Minibinder design against dual specificity protein phosphatase 15

The target is dual specificity protein phosphatase 15 from Dorylaimia, possibly a single domain of it.

Target sequence: MNQILPGLYVGSLFDALCESKLEKYEITHIVSVHDGARKFSTQRPQLVIKVSDTHNEDMVKLIPVVNDFVHQARCNGGSVLIHCLLGISRSVTLVVAYIMTVTSFGWRHSLNIVRSARHKANPNIGFKKQLQLFENAMLENERTRLKQKFAEQSLLIDDERHCRRLLDSYHRWIQFGDRLCDEQEAIFVQKLADAAEVPV

Starting binder sequence: QSEELFDMLEDMFKDYVKKNKGDDDDDDDDYDYFSEEDMDAFGEFLRHLLEELGEAFSEEMQEVIKKFQDYMDQ

Predicted structure:
Amino acid sequence: MNQILPGLYVGSLFDALCESKLEKYEITHIVSVHDGARKFSTQRPQLVIKVSDTHNEDMVKLIPVVNDFVHQARCNGGSVLIHCLLGISRSVTLVVAYIMTVTSFGWRHSLNIVRSARHKANPNIGFKKQLQLFENAMLENERTRLKQKFAEQSLLIDDERHCRRLLDSYHRWIQFGDRLCDEQEAIFVQKLADAAEVPV
Amino acid sequence: QSEELFDMLEDMFKDYVKKNKGDDDDDDDDYDYFSEEDMDAFGEFLRHLLEELGEAFSEEMQEVIKKFQDYMDQ
Repeated sequence: MNQILPGLYVGSLFDALCESKLEKYEITHIVSVHDGARKFSTQRPQLVIKVSDTHNEDMVKLIPVVNDFVHQARCNGGSVLIHCLLGISRSVTLVVAYIMTVTSFGWRHSLNIVRSARHKANPNIGFKKQLQLFENAMLENERTRLKQKFAEQSLLIDDERHCRRLLDSYHRWIQFGDRLCDEQEAIFVQKLADAAEVPV
Repeated sequence: QSEELFDMLEDMFKDYVKKNKGDDDDDDDDYDYFSEEDMDAFGEFLRHLLEELGEAFSEEMQEVIKKFQDYMDQ
């Protein structure tokens, strides 16, 4: 699982099944969002949402419910894992929508913020279209609603700054190419050493 | 460590689904849609694998597989 914000993580079902990971990252709350989502035997509060990874699923209606659950936990000093089966599409969509709500960023920047920490993050095309719709038609209302519901405002200032750093990190990663494996990284480091070689 | 074993189980799941779809599947976009049916099939595959080769797995890996199966059996 990967940290996106203080108190916010995204991951897979296999992350959520691993108690030692949940303890290590001090996860207090779980959002399960996939077609087979069901309660874990844990004592942790859990939001269970049954949705398929298909372009026809309505994700936008889920945003306020997930935002309230996540934000309530974070305001109380807790940490939330949002997961689906593989942590690629369904859970990422809801994490992106939450970032959009608690920051000034639109959906493309918010997705790239998630990708800075979790490179494989890639909502399906239908979910990306829904994030665009949410941005254009609903986001400002959702930002206002969340601010009015929760008195704590210090998270929003910190989240804006934190997400700016993540976005800058993502842009540097894209500029320097893809570091998908240790072998490719080793080749790149060797090329830099060769280019910097100076006879002594 | 149990963290590494859950990561291995996730990789086994991805490999299982790709093998069962990749040979005859022209819908490459469908392998991005991992479903409850894929999880059920994988759970059954693991059950048979433990029955035939259970002693080949460490006790820790058997426990990780069992935790997944218990989740699926709810």

All structures and outcomes here are computed predictions, with no experimental check.

Round 1 makes F13I and K14A in the binder's first helix, for a large predicted loss. In the starting design, F13 rests against target F14 and L86, and K14 also leans on target L86. The variant has no reliable pose, so its contacts are unknown, but the smaller side chains may leave this hydrophobic patch poorly covered.

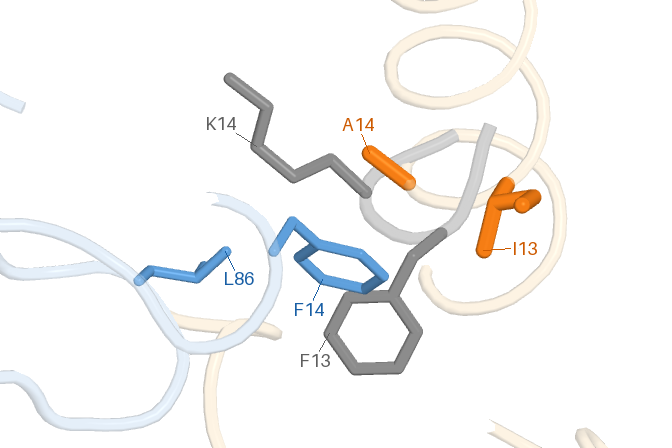
F13I and K14A overlaid on the earlier pose near target F14 and L86, with old side chains gray, new ones orange and target residues blue. Only one of the repeated predictions is pictured each time, with dashes for its possible hydrogen bonds; the text counts only contacts that most of the models share.

Round 2 tries F68M and D73E, which come out far behind in the prediction. Methionine meets target F14 and L17 as the ring did, while binder position 73 loses only a glancing contact with target R38. Binder E36 and M72 also lose their salt bridge and backbone hydrogen bond to R38, which may matter more than the packing gained elsewhere.

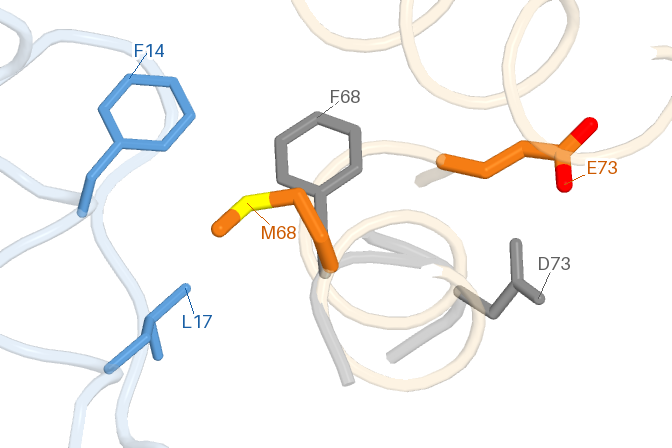
F68M and D73E, with target F14 and L17.

In round 3, K67L with Y71H is strongly disfavored by the calculation. Binder K67 had hydrogen bonded to the backbone of target L17, and Y71 had nestled among target L13, L17, R38 and F40, bonding to the R38 backbone. No dependable pose remains. Histidine is smaller and more polar than tyrosine, and plausibly fills that site poorly.

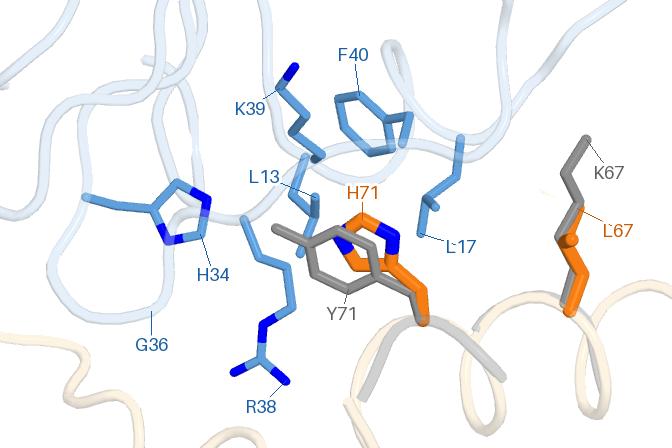
Y71H and K67L overlaid on the earlier pose, with target L13, L17, R38 and F40.

Round 4 pairs F6T with D7A and gives a poorer predicted binder. The F6 ring lay against target L17 and C18. In a shifted pose, threonine leaves L17, stays by C18 and hydrogen bonds to target D15 and K21. Alanine removes a likely repulsion from D15, but also the salt bridge to K21. The new polar contacts apparently do not repay these losses.

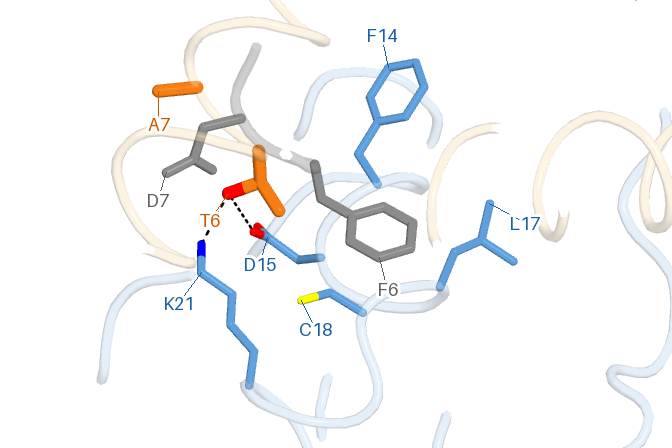
F6T and D7A, with target D15, L17, C18 and K21.

Round 5, S35D with F68L, is computed to be very unfavorable. Binder S35 only grazed target D35 and L85, while F68 covered target F14 and L17. The variant cannot be placed with confidence. An acid beside the target's aspartate could be responsible, as could the loss of the ring.

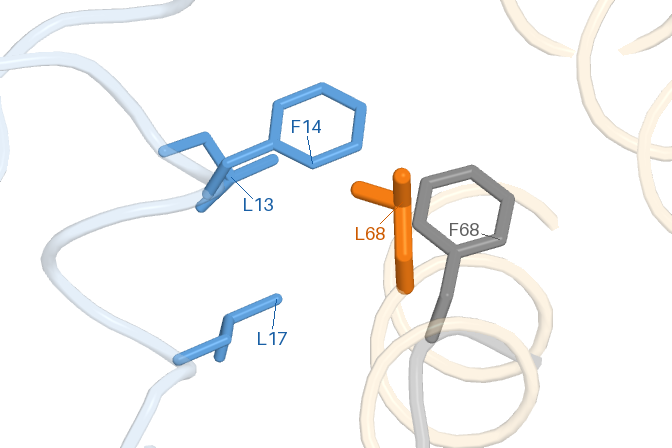
F68L, with target L13, F14 and L17.

Round 6 introduces Y33L and M72W, and the predicted loss is large. Tryptophan keeps the backbone hydrogen bond to target R38 and adds packing against target L13 and L85, but leucine gives up the tyrosine's contact with target D53. Binder F34 and E36 also lose backbone hydrogen bonds to target R90 and D35, respectively, suggesting that the binder's loop and second helix sit less well.

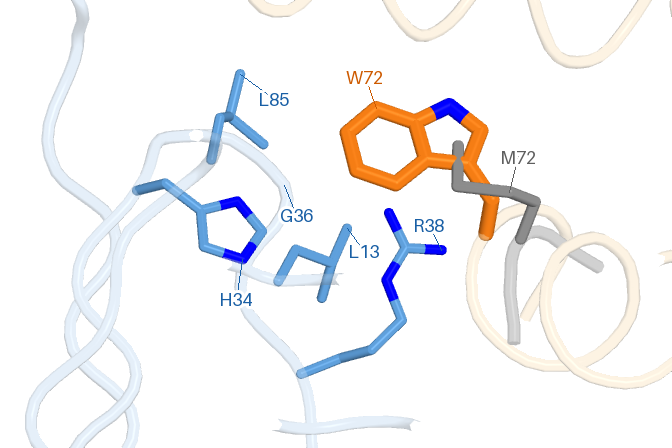
M72W, with target L13, R38 and L85.

With D7Y and K14M, round 7 yields a much poorer predicted binder. Binder D7 had paired with target K21 despite lying near target D15, and K14 had touched target L86 despite lying near target K120. Both like-charge pairings are removed, yet no convincing pose emerges. The lost salt bridge may be part of the reason.

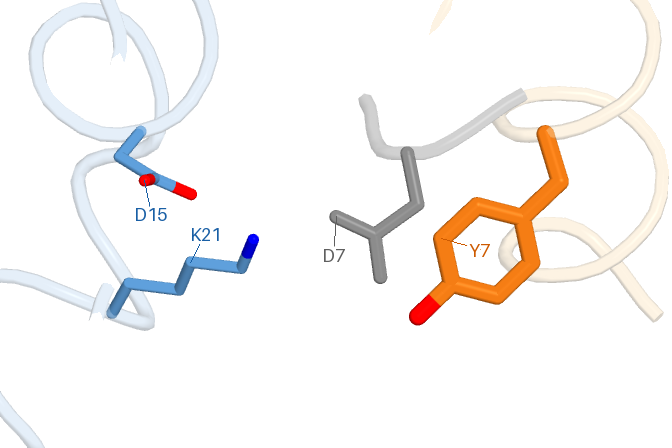
D7Y overlaid on the earlier pose, with target D15 and K21.

Round 8 substitutes E3Y and K14F, and falls far behind in the prediction. Binder E3 had lain along target C18 and K21 and formed a salt bridge with target K24, which tyrosine cannot do. Phenylalanine could in principle suit target L86, but the pose is too uncertain to show what either ring does.

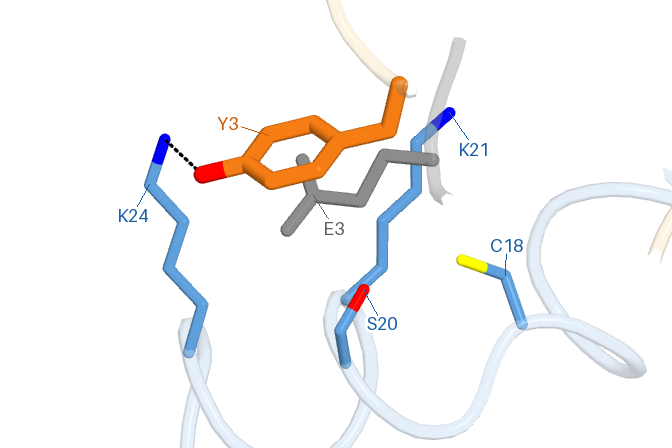
E3Y, with target C18, S20, K21 and K24.

Round 9 combines K14R and K67L, leaving the prediction essentially unchanged. Arginine behaves like lysine, touching target L86 and staying near target K120. Leucine drops the hydrogen bond to target L17 and finds no lasting contact. That bond therefore seems dispensable, which points to Y71H as the likelier problem in round 3. The starting design remains the current lead.

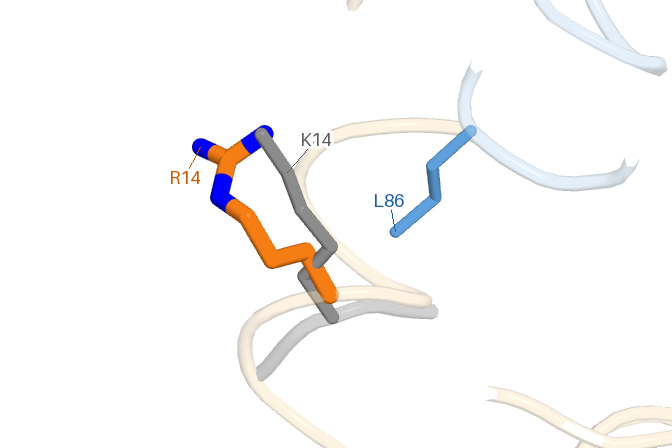
K14R, with target L86.

Round 10 brings D32R and K67I, for a predicted gain. Isoleucine replaces the hydrogen bond to target L17 with nonpolar packing against it, which the leucine of round 9 did not achieve. Arginine makes no lasting contact, although it removes a negative charge that brushed target D53. Either substitution could account for the gain, and both are carried forward in what is now the current lead.

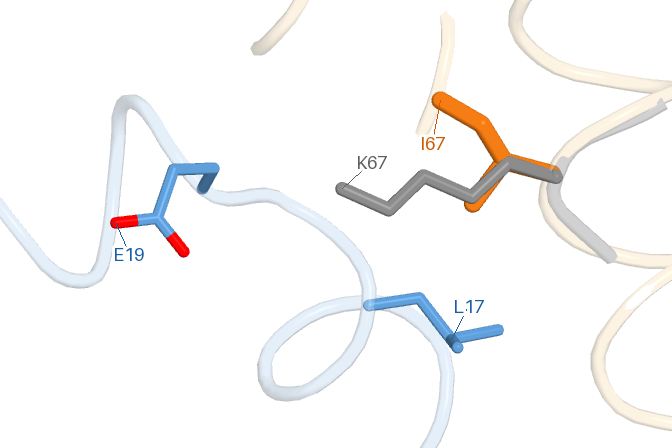
K67I, with target L17 and E19.

In round 11, F6N and Y33R are computed to be highly unfavorable. Asparagine keeps the contact with target C18 but not with L17. Arginine loses the tyrosine's packing against target D53 and T54, and forms no steady pair with the aspartate despite its opposite charge. Both sites may need the broad surface of a ring.

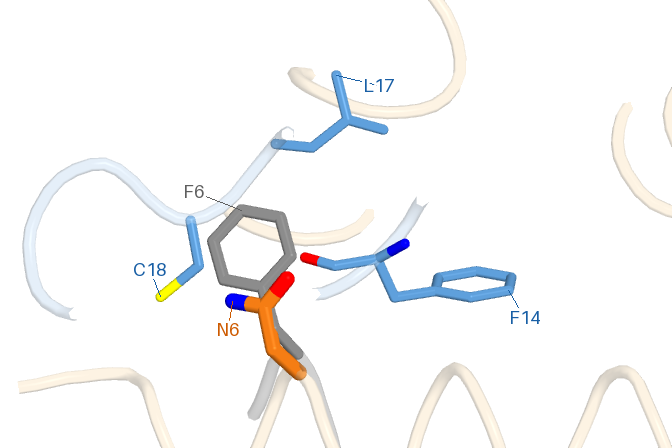
F6N, with target F14, L17 and C18.

Round 12 joins F6N to K14A, and the calculation heavily disfavors the pair. Asparagine again reaches only target C18, and alanine scarcely meets target L86. Binder I67 also comes away from target L17. Thinner cover over the two leucines probably outweighs any relief from removing the positive charge near target K120.

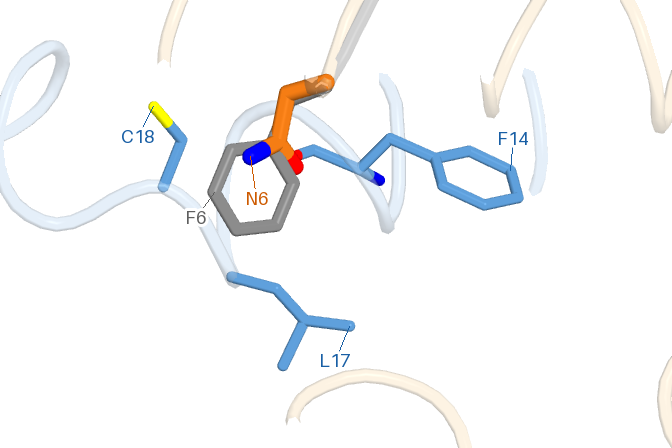
F6N, with target F14, L17 and C18.

Round 13 makes E3D and F68D, a steep predicted loss. In the current lead, E3 bridges to target K24 and F68 rests on target F14. The variant has no trustworthy pose. Aspartate at 3 may be too short for the bridge, and at 68 it would press a charge against a hydrophobic surface.

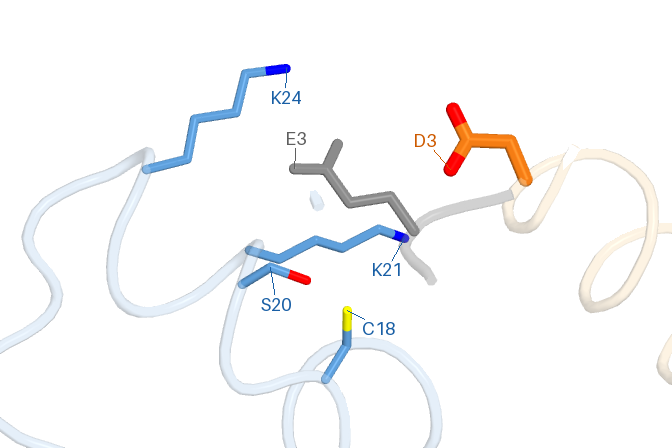
E3D overlaid on the earlier pose, with target C18, S20, K21 and K24.

Round 14 tests S2I and M72F, giving a far poorer predicted binder. Serine's hydrogen bond to target S20 and methionine's backbone bond to target R38 give way to faint contacts with target C18 and R38. Binder M39 and I67 also lose their packing against target L13 and L17, respectively, so the added bulk may disturb the fit nearby.

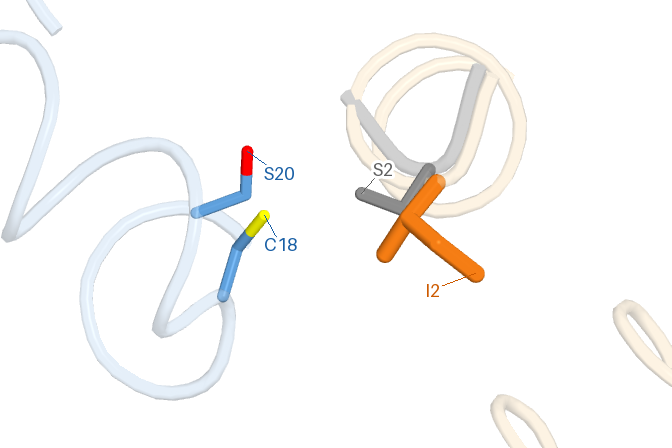
S2I, with target C18 and S20.

Round 15, S2P with F34V, comes out ahead in the prediction. Proline gives up the hydrogen bond to target S20, suggesting that serine is not essential there. Valine keeps the contact with target L86 and the backbone bond to target R90, and adds target L85. Binder Y31 now meets target L86, and binder R32 lies against target N122 and bonds to the backbone of target P123. Some packing is lost, including binder I67 against target L17 and binder Y33 against target D53. The smaller valine may let the loop settle closer, though neither substitution is tested alone. Both are kept.

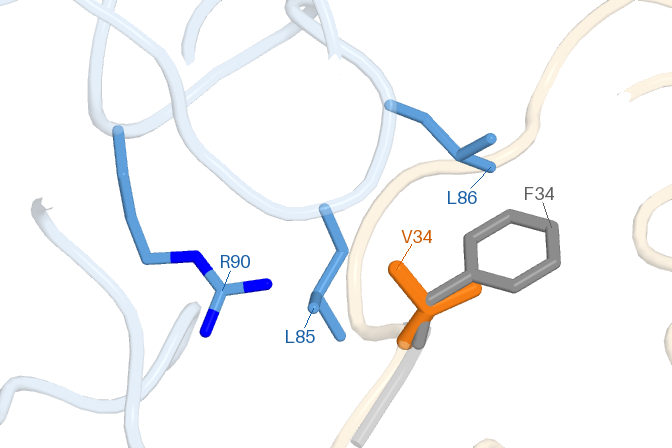
F34V, with target L85, L86 and R90.

The best design overall is the round 15 variant, carrying S2P, D32R, F34V and K67I. It has a confidently modelled interface and is a far better predicted binder than the starting design.

Final binder sequence: QPEELFDMLEDMFKDYVKKNKGDDDDDDDDYRYVSEEDMDAFGEFLRHLLEELGEAFSEEMQEVIKIFQDYMDQ

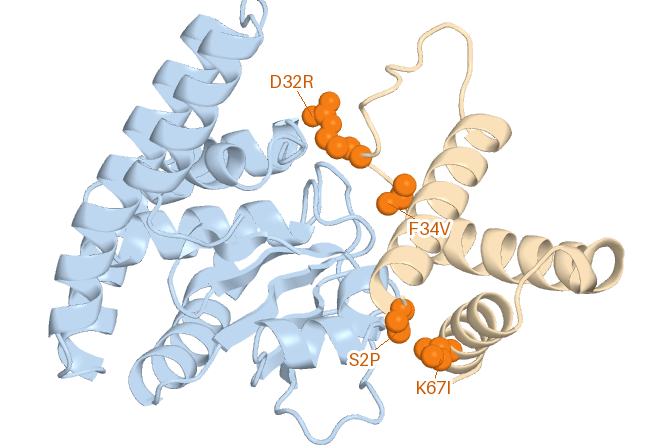
The final complex, with the target pale blue, the binder pale orange and side chains that differ from the start as orange spheres.

The predictions favor a binder that covers the target's hydrophobic L13, F14, L17, L85 and L86. Aromatic side chains at binder positions 6, 13, 68 and 71 do much of this, helped by L9, M39 and a long basic residue at 14. Around that core, the binder's acidic E3, D7, E10 and E36 pair with target K24, K21, K120 and R38, respectively, and the backbone hydrogen bond from binder M72 adds a second hold on R38. In the binder's loop, the favored combination is arginine at 32 near target N122 to N124, tyrosine at 33 against target H55 and N124, and a compact valine at 34, whose backbone bonds to target R90. Proline at 2 and isoleucine at 67 accompany gains but contribute little direct contact in the end.

Because every round changes two residues, the cautions for single positions are inferences. The calculations argue against replacing the rings at 6, 13, 33, 68 and 71 with smaller or nonaromatic side chains, putting a bulky ring at 72, and sacrificing salt bridges or packing just to separate like charges.